# Fitting a minibinder to a MoaD/ThiS family protein

The site on this MoaD/ThiS family protein from Thermoplasmata posed a familiar chemical problem: exposed valines, prolines and isoleucines lay among charged side chains and open backbone groups. A binder had to cover the nonpolar surface without leaving its polar neighbours short of partners. All structures and outcomes here were computed, with no binding measurements behind them.

Target sequence: MIPRTGEMLNNTPASGGPESVKTMSEGGIPLKVNLPRQGREMTREMRPESLVSDLIMSLELPPDGVIVLCDGVPVPLDTPLSEIKGNTVDVIDVASGG

Starting binder, 69 residues: QKKFNFSRSQLMRVAKKILKAIKYFRKNGDSDKDIRIATNAFYKLMEMVSDDEDLRKEFEKLYDYYLGQ

The predicted pose of the binder on its target:
């Protein structure tokens, strides 16, 4: 029925999506992201000038529904990643009540 | 020793978000761990602004608004 059912070819999303371990030929750095309430951790390759909000959006999380901690210190989401100490952040999901 | 140079409006937004989270966690009976994480984050924020008495008083007002009543 759907001749090319999307799986048409094995997704070749040229996405140009940089792979976090593909090396730094594109200039990204790996950022370790912890999600303590979910017991998960992951790595995202991000440019240093990206904002914390850009990271949150890449995780498909609502910006109003998270608090981001760097070394236990809360940071505003419009903080450039280049200003974060270290390469690790904790993302705490919270209710965005309001 | 931390050198974060955040604006007053950034700090107010973060403070409000944290306090609303604590209120929500308390109301929902969420774990003490989650409440402690959010509470510690607010204390770190108060520590960051400890030399700015006006902002510190604003944070205390927000605390009373969200958690004191």
């Amino acid at each position: 029925m759907i001749p090319r059912t999307g799986e048409m070819l094995n997704n070749t999303p040229a996405s140009g999506g940089p792979e976090s371990v593909k090396t730094m030929s594109e200039g990204g750095i790996p950022l370790k992201v912890n999600l303590p309430r979910q017991g998960r951790e992951m790595t995202r390759e991000m440019r240093p000038e990206s904002l914390v909000s850009d990271l949150i959006m890449s995780l498909e999380l609502p910006p109003d529904g998270v608090i981001v901690l760097c070394d236990g210190v809360p940071v505003p989401l419009d903080t450039p990643l280049s200003e974060i100490k270290g390469n690790t952040v904790d993302v705490i999901d919270v209710a965005s009540g309001g | 020793q931390k050198k974060f140079n955040f604006s007053r409006s950034q700090l107010m937004r973060v403070a409000k978000k944290i306090l609303k989270a604590i209120k929500y966690f308390r109301k929902n009976g969420d774990s003490d761990k989650d409440i402690r994480i959010a509470t510690n984050a607010f204390y770190k924020l108060m520590e960051m602004v400890s030399d700015d008495e006006d902002l510190r008083k604003e944070f205390e007002k927000l605390y009373d608004y969200y958690l004191g009543q």

The binder met the target with an N-terminal loop and two helices. At each step a script made one or more swaps in the best design so far, called the reference.

## The central patch and the N-terminal loop

The first step combined Q10E, A41V and M48H, and affinity was estimated to be lower than that of the starting design. The binder's Gln10 had rested on target Pro76 and hydrogen-bonded to Asp78; glutamate kept neither contact, plausibly because the two carboxylates repelled. Binder residue 41 moved from target Pro74 to Leu69 and Ile92, while His48 settled against Pro74. The whole binder also shifted, so no single swap could be blamed.

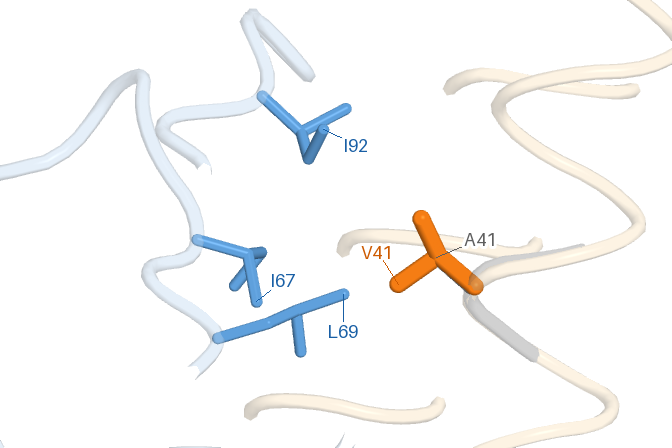
A41V near target Ile67, Leu69 and Ile92, with the old binder laid onto the new pose, the old side chain gray, the new one orange and target residues blue. The close-ups each come from a single predicted structure, whose polar contacts are dashed; the description keeps to bonds found in a majority of the models.

F4Y, made alone, increased predicted affinity. In the binder's loop, Phe4 had only grazed target Glu83 and Lys85. Tyrosine lay against target Val73, Val75 and Ile84 and hydrogen-bonded to the Lys85 backbone. The added hydroxyl probably gave the ring a polar anchor that held it over the nonpolar patch. This design became the reference.

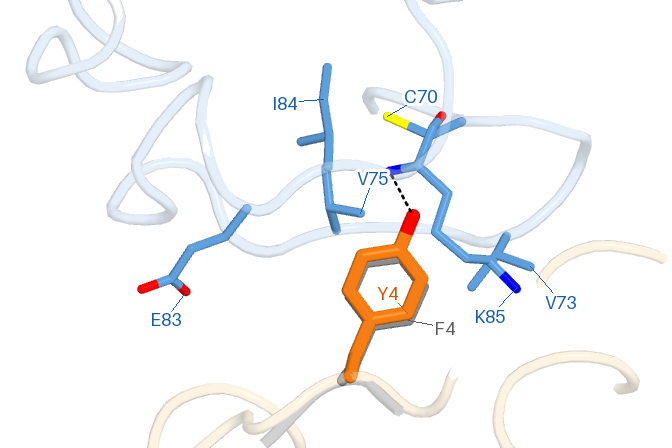
F4Y among target Cys70, Val73, Val75, Glu83, Ile84 and Lys85.

Together, Y4H, F6L, K33S and A41Q had a strongly unfavorable computed effect. The binder could no longer be placed reliably, leaving no new contacts to read. It had given up both Tyr4 and Phe6, which had covered target Val75, Pro76 and Thr79, so a loosened loop was a reasonable suspicion.

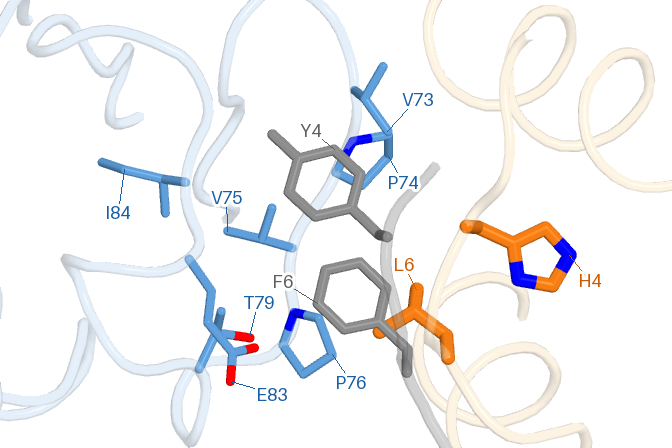
Y4H and F6L with target Val73, Pro74, Val75, Pro76, Thr79 and Ile84.

With Y4R, I37L and L45Y, affinity was estimated to be far below that of the reference. The binder's Arg4 found no lasting partner where tyrosine had been seated. Its second helix actually gained contacts: Leu37 added target Pro36 and Leu69 to Ile92, and Tyr45 reached Val73 and hydrogen-bonded to the Pro74 backbone. Those gains apparently could not make up for the tyrosine.

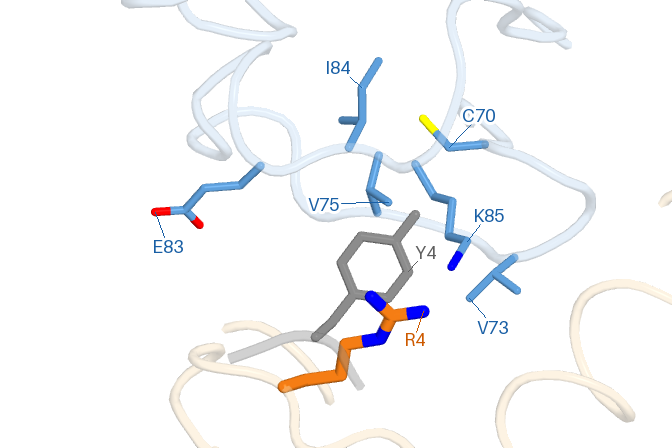
Y4R beside target Val73, Val75, Glu83, Ile84 and Lys85.

The variant carrying K2Q, Q10Y and A41M showed a large decrease in predicted affinity. Binder residue 2 lost a backbone hydrogen bond to target Lys85. Tyr10 traded the bond to target Asp78 for one to the Val75 backbone, and Met41 left Pro74 for Ile67, Leu69 and Ile92. The bulkier side chains may have disturbed the fit, since the binder's Phe6, Val14 and Lys17 also lost contacts, with target Thr79, Pro76 and Pro63 respectively.

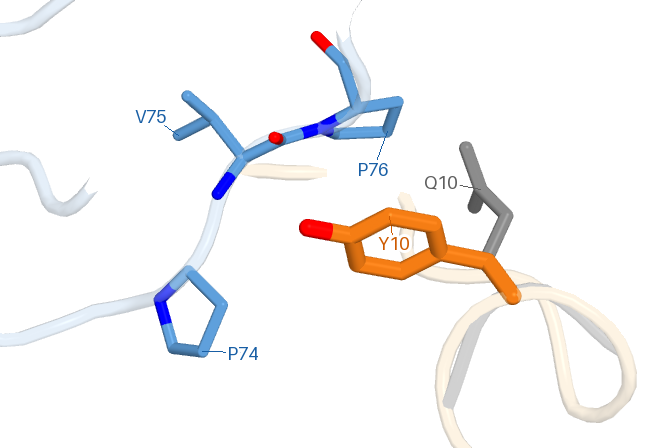
Q10Y against target Pro74, Val75 and Pro76, with the old binder laid onto the new pose.

Y4K, I18M and A41N were computed to be very unfavorable for binding, and no trustworthy arrangement of the complex emerged. Besides removing the Tyr4 ring, the step altered two binder residues that had sat on target Pro74. An amide at 41 would be expected to suit that nonpolar surface poorly, though its share of the damage was unknown.

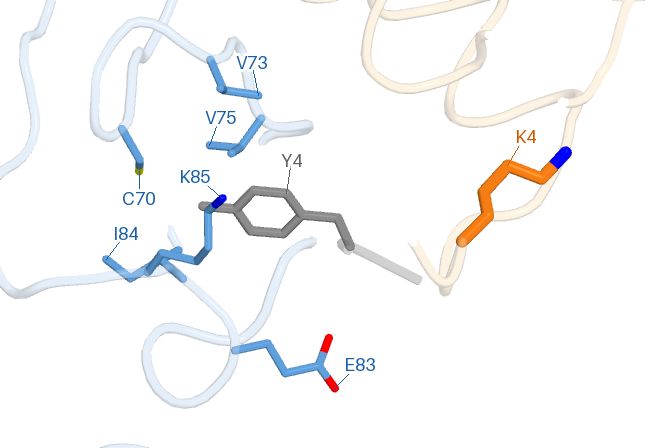
Y4K near target Val73, Val75, Ile84 and Lys85, with the variant laid onto the earlier design's pose.

## Around the target's Arg37

For N28Q, D34V and K44A, the affinity estimate was lower than the reference's. The binder's Val34 still touched target Arg37 but could not form the salt bridge that aspartate had. Ala44 scarcely reached target Val73, on which lysine had lain. Binder residue 28 had no stable contact in either form, making the other two swaps the likelier causes.

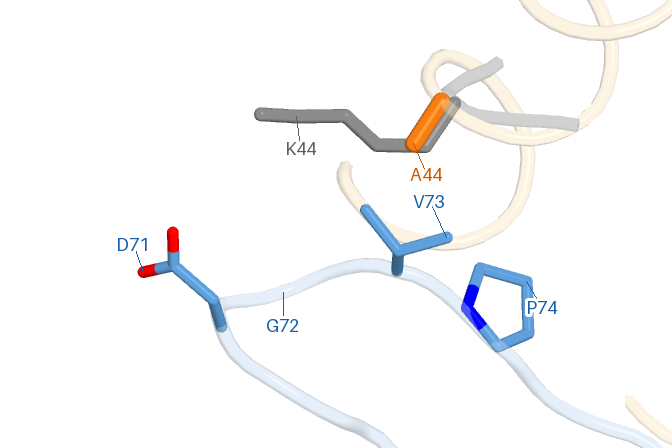
K44A opposite target Asp71, Gly72, Val73 and Pro74.

F25R on its own decreased predicted affinity. The binder's Phe25 had leaned on target Arg37 and Val94. Arginine made a salt bridge and a backbone hydrogen bond with target Asp93, but abandoned that packing and brought a positive charge close to Arg37. The new ion pair seemed too little compensation.

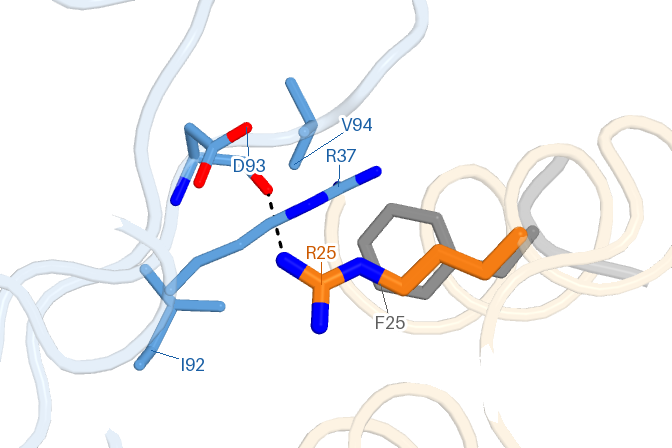
F25R with target Arg37, Ile92, Asp93 and Val94.

## The target's proline stretch and the binder's periphery

The modelled effect of K2F, F6V, V14T and L45T was strongly unfavorable. The binder's Val6 stayed on target Pro76 and Thr79 but exchanged Val75 for Asp78, while Thr14 and Thr45 only brushed the prolines their predecessors had covered. Binder residues 2 and 4 both lost their hydrogen bonds to target Lys85. Thinner cover over this nonpolar stretch was a plausible explanation.

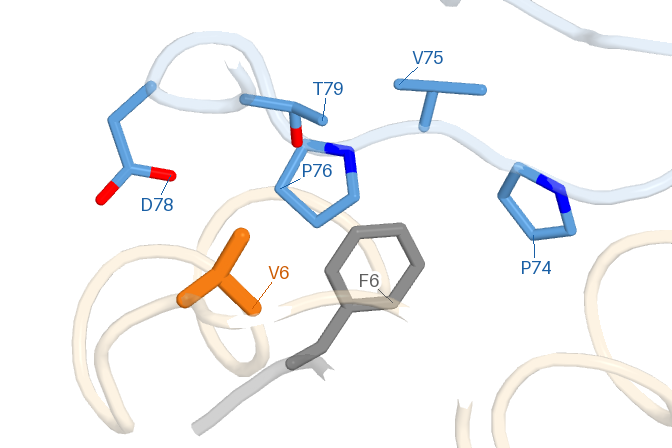
F6V over target Pro74, Val75, Pro76, Asp78 and Thr79.

The R36Q variant's affinity was estimated to be close to that of the reference. Neither side chain at this binder position engaged the target, and the swap was not kept.

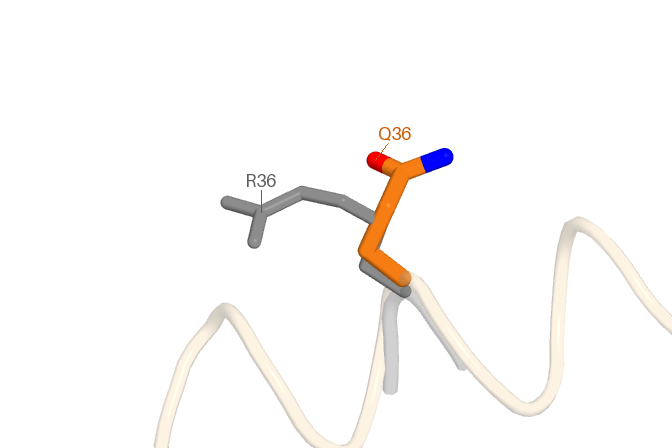
R36Q on the binder, with no target residue near enough to draw.

With K2P, predicted affinity roughly matched the reference, which stayed in place. The backbone hydrogen bond from binder residue 2 to target Lys85 disappeared, suggesting that its loss had mattered little in the earlier combinations.

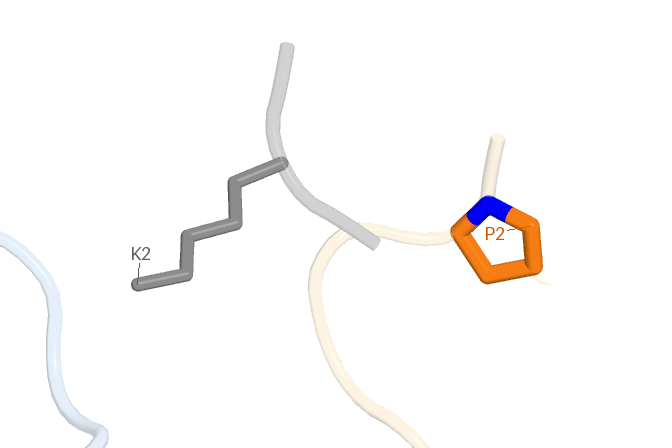
K2P, with the old binder laid onto the new pose and no target residue in drawing range.

N5R was computed to be about neutral and was not retained. Binder residue 5 had no persistent partner before or after. Its neighbour Tyr4 slipped off target Val73, apparently at little cost.

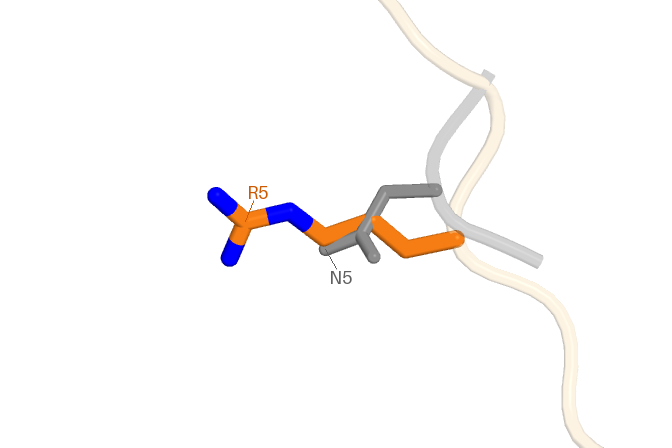
N5R on the binder, with no target residue close enough to show.

## Across the target's strands and loops

K3H, V14T, K23R and I37K gave a higher estimated affinity than the reference, and all four were carried forward. The binder's Ile37 had touched target Ile92; lysine lay along both Leu69 and Ile92 and formed a salt bridge with Asp90. A hydrocarbon stem with a charged tip suits such a boundary, making I37K the likeliest contributor, although it was never tested alone. The binder's Thr14 kept target Pro74 but lost Pro76, His3 and Arg23 made no stable contacts, and Tyr24 and Phe25 picked up target Val94 and Ile92 respectively.

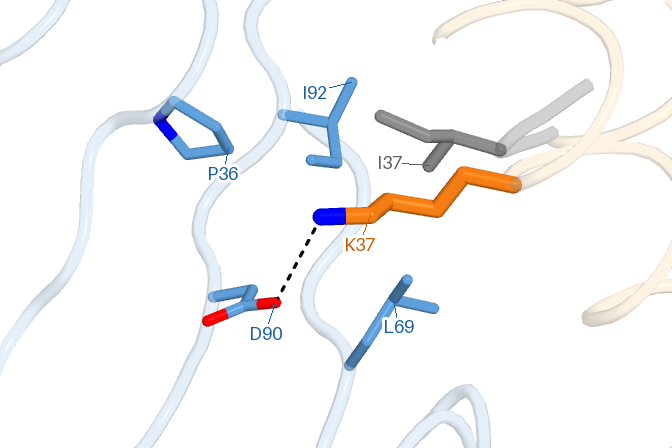
I37K with target Pro36, Leu69, Asp90 and Ile92.

The single swap F6L sharply decreased predicted affinity. The binder's Phe6 had spanned target Val75, Pro76 and Thr79, whereas with leucine the complex could not be modelled with confidence. Hydrophobicity alone seemed insufficient here. A need for the broad, flat ring would also fit the earlier variants with leucine or valine at this position.

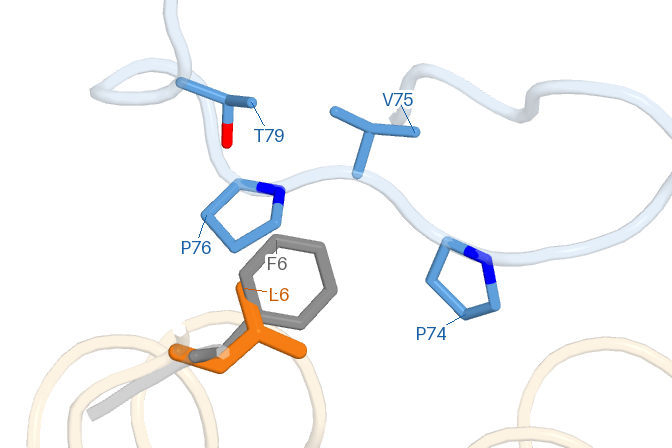
F6L with target Pro74, Val75, Pro76 and Thr79.

D30E, A38L and K44V had a favorable computed effect and together formed the new reference. The binder's Glu30 preserved the salt bridge to target Arg37. Leu38 reached target Val94, which alanine had not, and Val44 covered Pro74 as well as Val73. The added nonpolar packing probably outweighed what was lost, namely the contact of binder Thr14 with Pro74 and those recently gained by Tyr24 and Phe25. The credit could not be divided among the swaps.

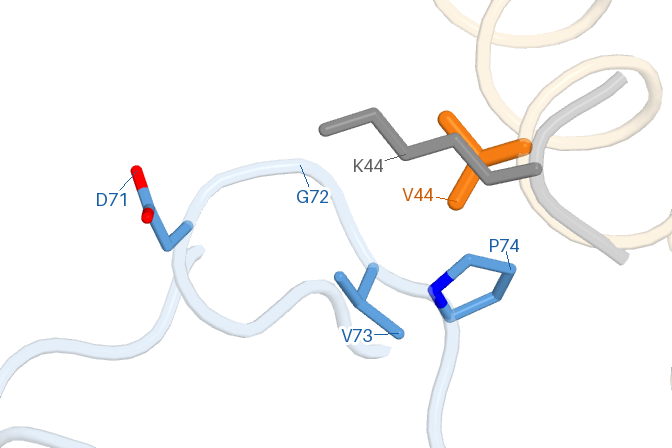
K44V opposite target Asp71, Gly72, Val73 and Pro74.

For Q1P, N5R and A15S, affinity was estimated to be near that of the reference, and none was kept. The binder's Gln1 had only skimmed target Lys85, and none of the replacements held a contact with the target.

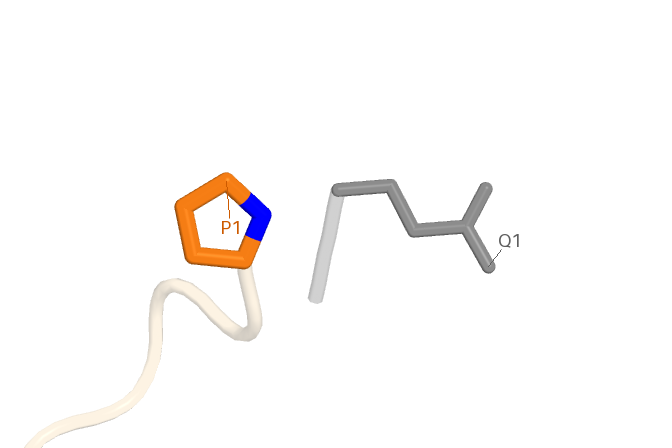
Q1P, with the old binder laid onto the new pose and no target residue near enough to draw.

## The interface as a whole

The best design carried K3H, F4Y, V14T, K23R, D30E, I37K, A38L and K44V. It was predicted to bind far better than the start, with a confidently modelled interface. In that model the binder's Arg13 also formed a salt bridge with target Asp78, and Arg23 hydrogen-bonded to the backbone of target Gly98.

Final binder: QKHYNFSRSQLMRTAKKILKAIRYFRKNGESDKDIRKLTNAFYVLMEMVSDDEDLRKEFEKLYDYYLGQ

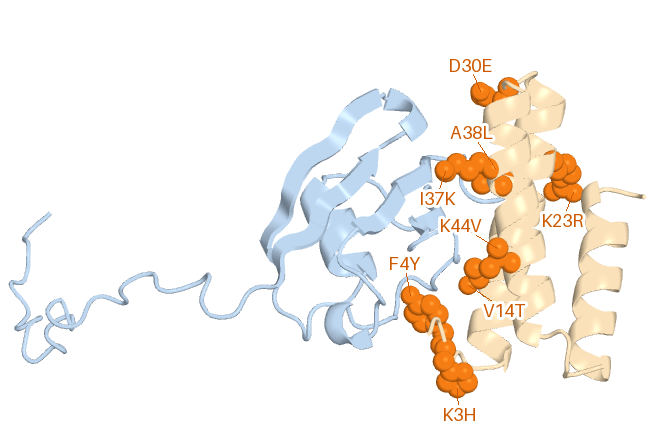
The final complex, with the target pale blue, the binder pale orange and side chains that differ from the start as orange spheres.

The predictions most clearly favored two aromatic residues in the binder's loop: Tyr4, to cover target Val73, Val75 and Ile84 while bonding to the Lys85 backbone, and Phe6, over Val75 and Pro76. Along the helices, they favored Phe25 over arginine against target Arg37 and Val94. On the weaker evidence of combined swaps, they also favored nonpolar side chains at binder positions 38 and 44, with Ile18, Ala41 and Leu45 retained around target Pro74.

At the rim, the favored designs matched the target's polar groups: acids at binder positions 30 and 34 for Arg37, Lys37 for Asp90, Gln10 for Asp78, and the untested Lys17 for the backbone of Pro63 and Val66. The predictions argued against removing either loop ring or placing a positive charge beside target Arg37. Enlarging binder Ala41 also looked risky, though it was only tried alongside other swaps, while changes confined to the binder's periphery made little predicted difference.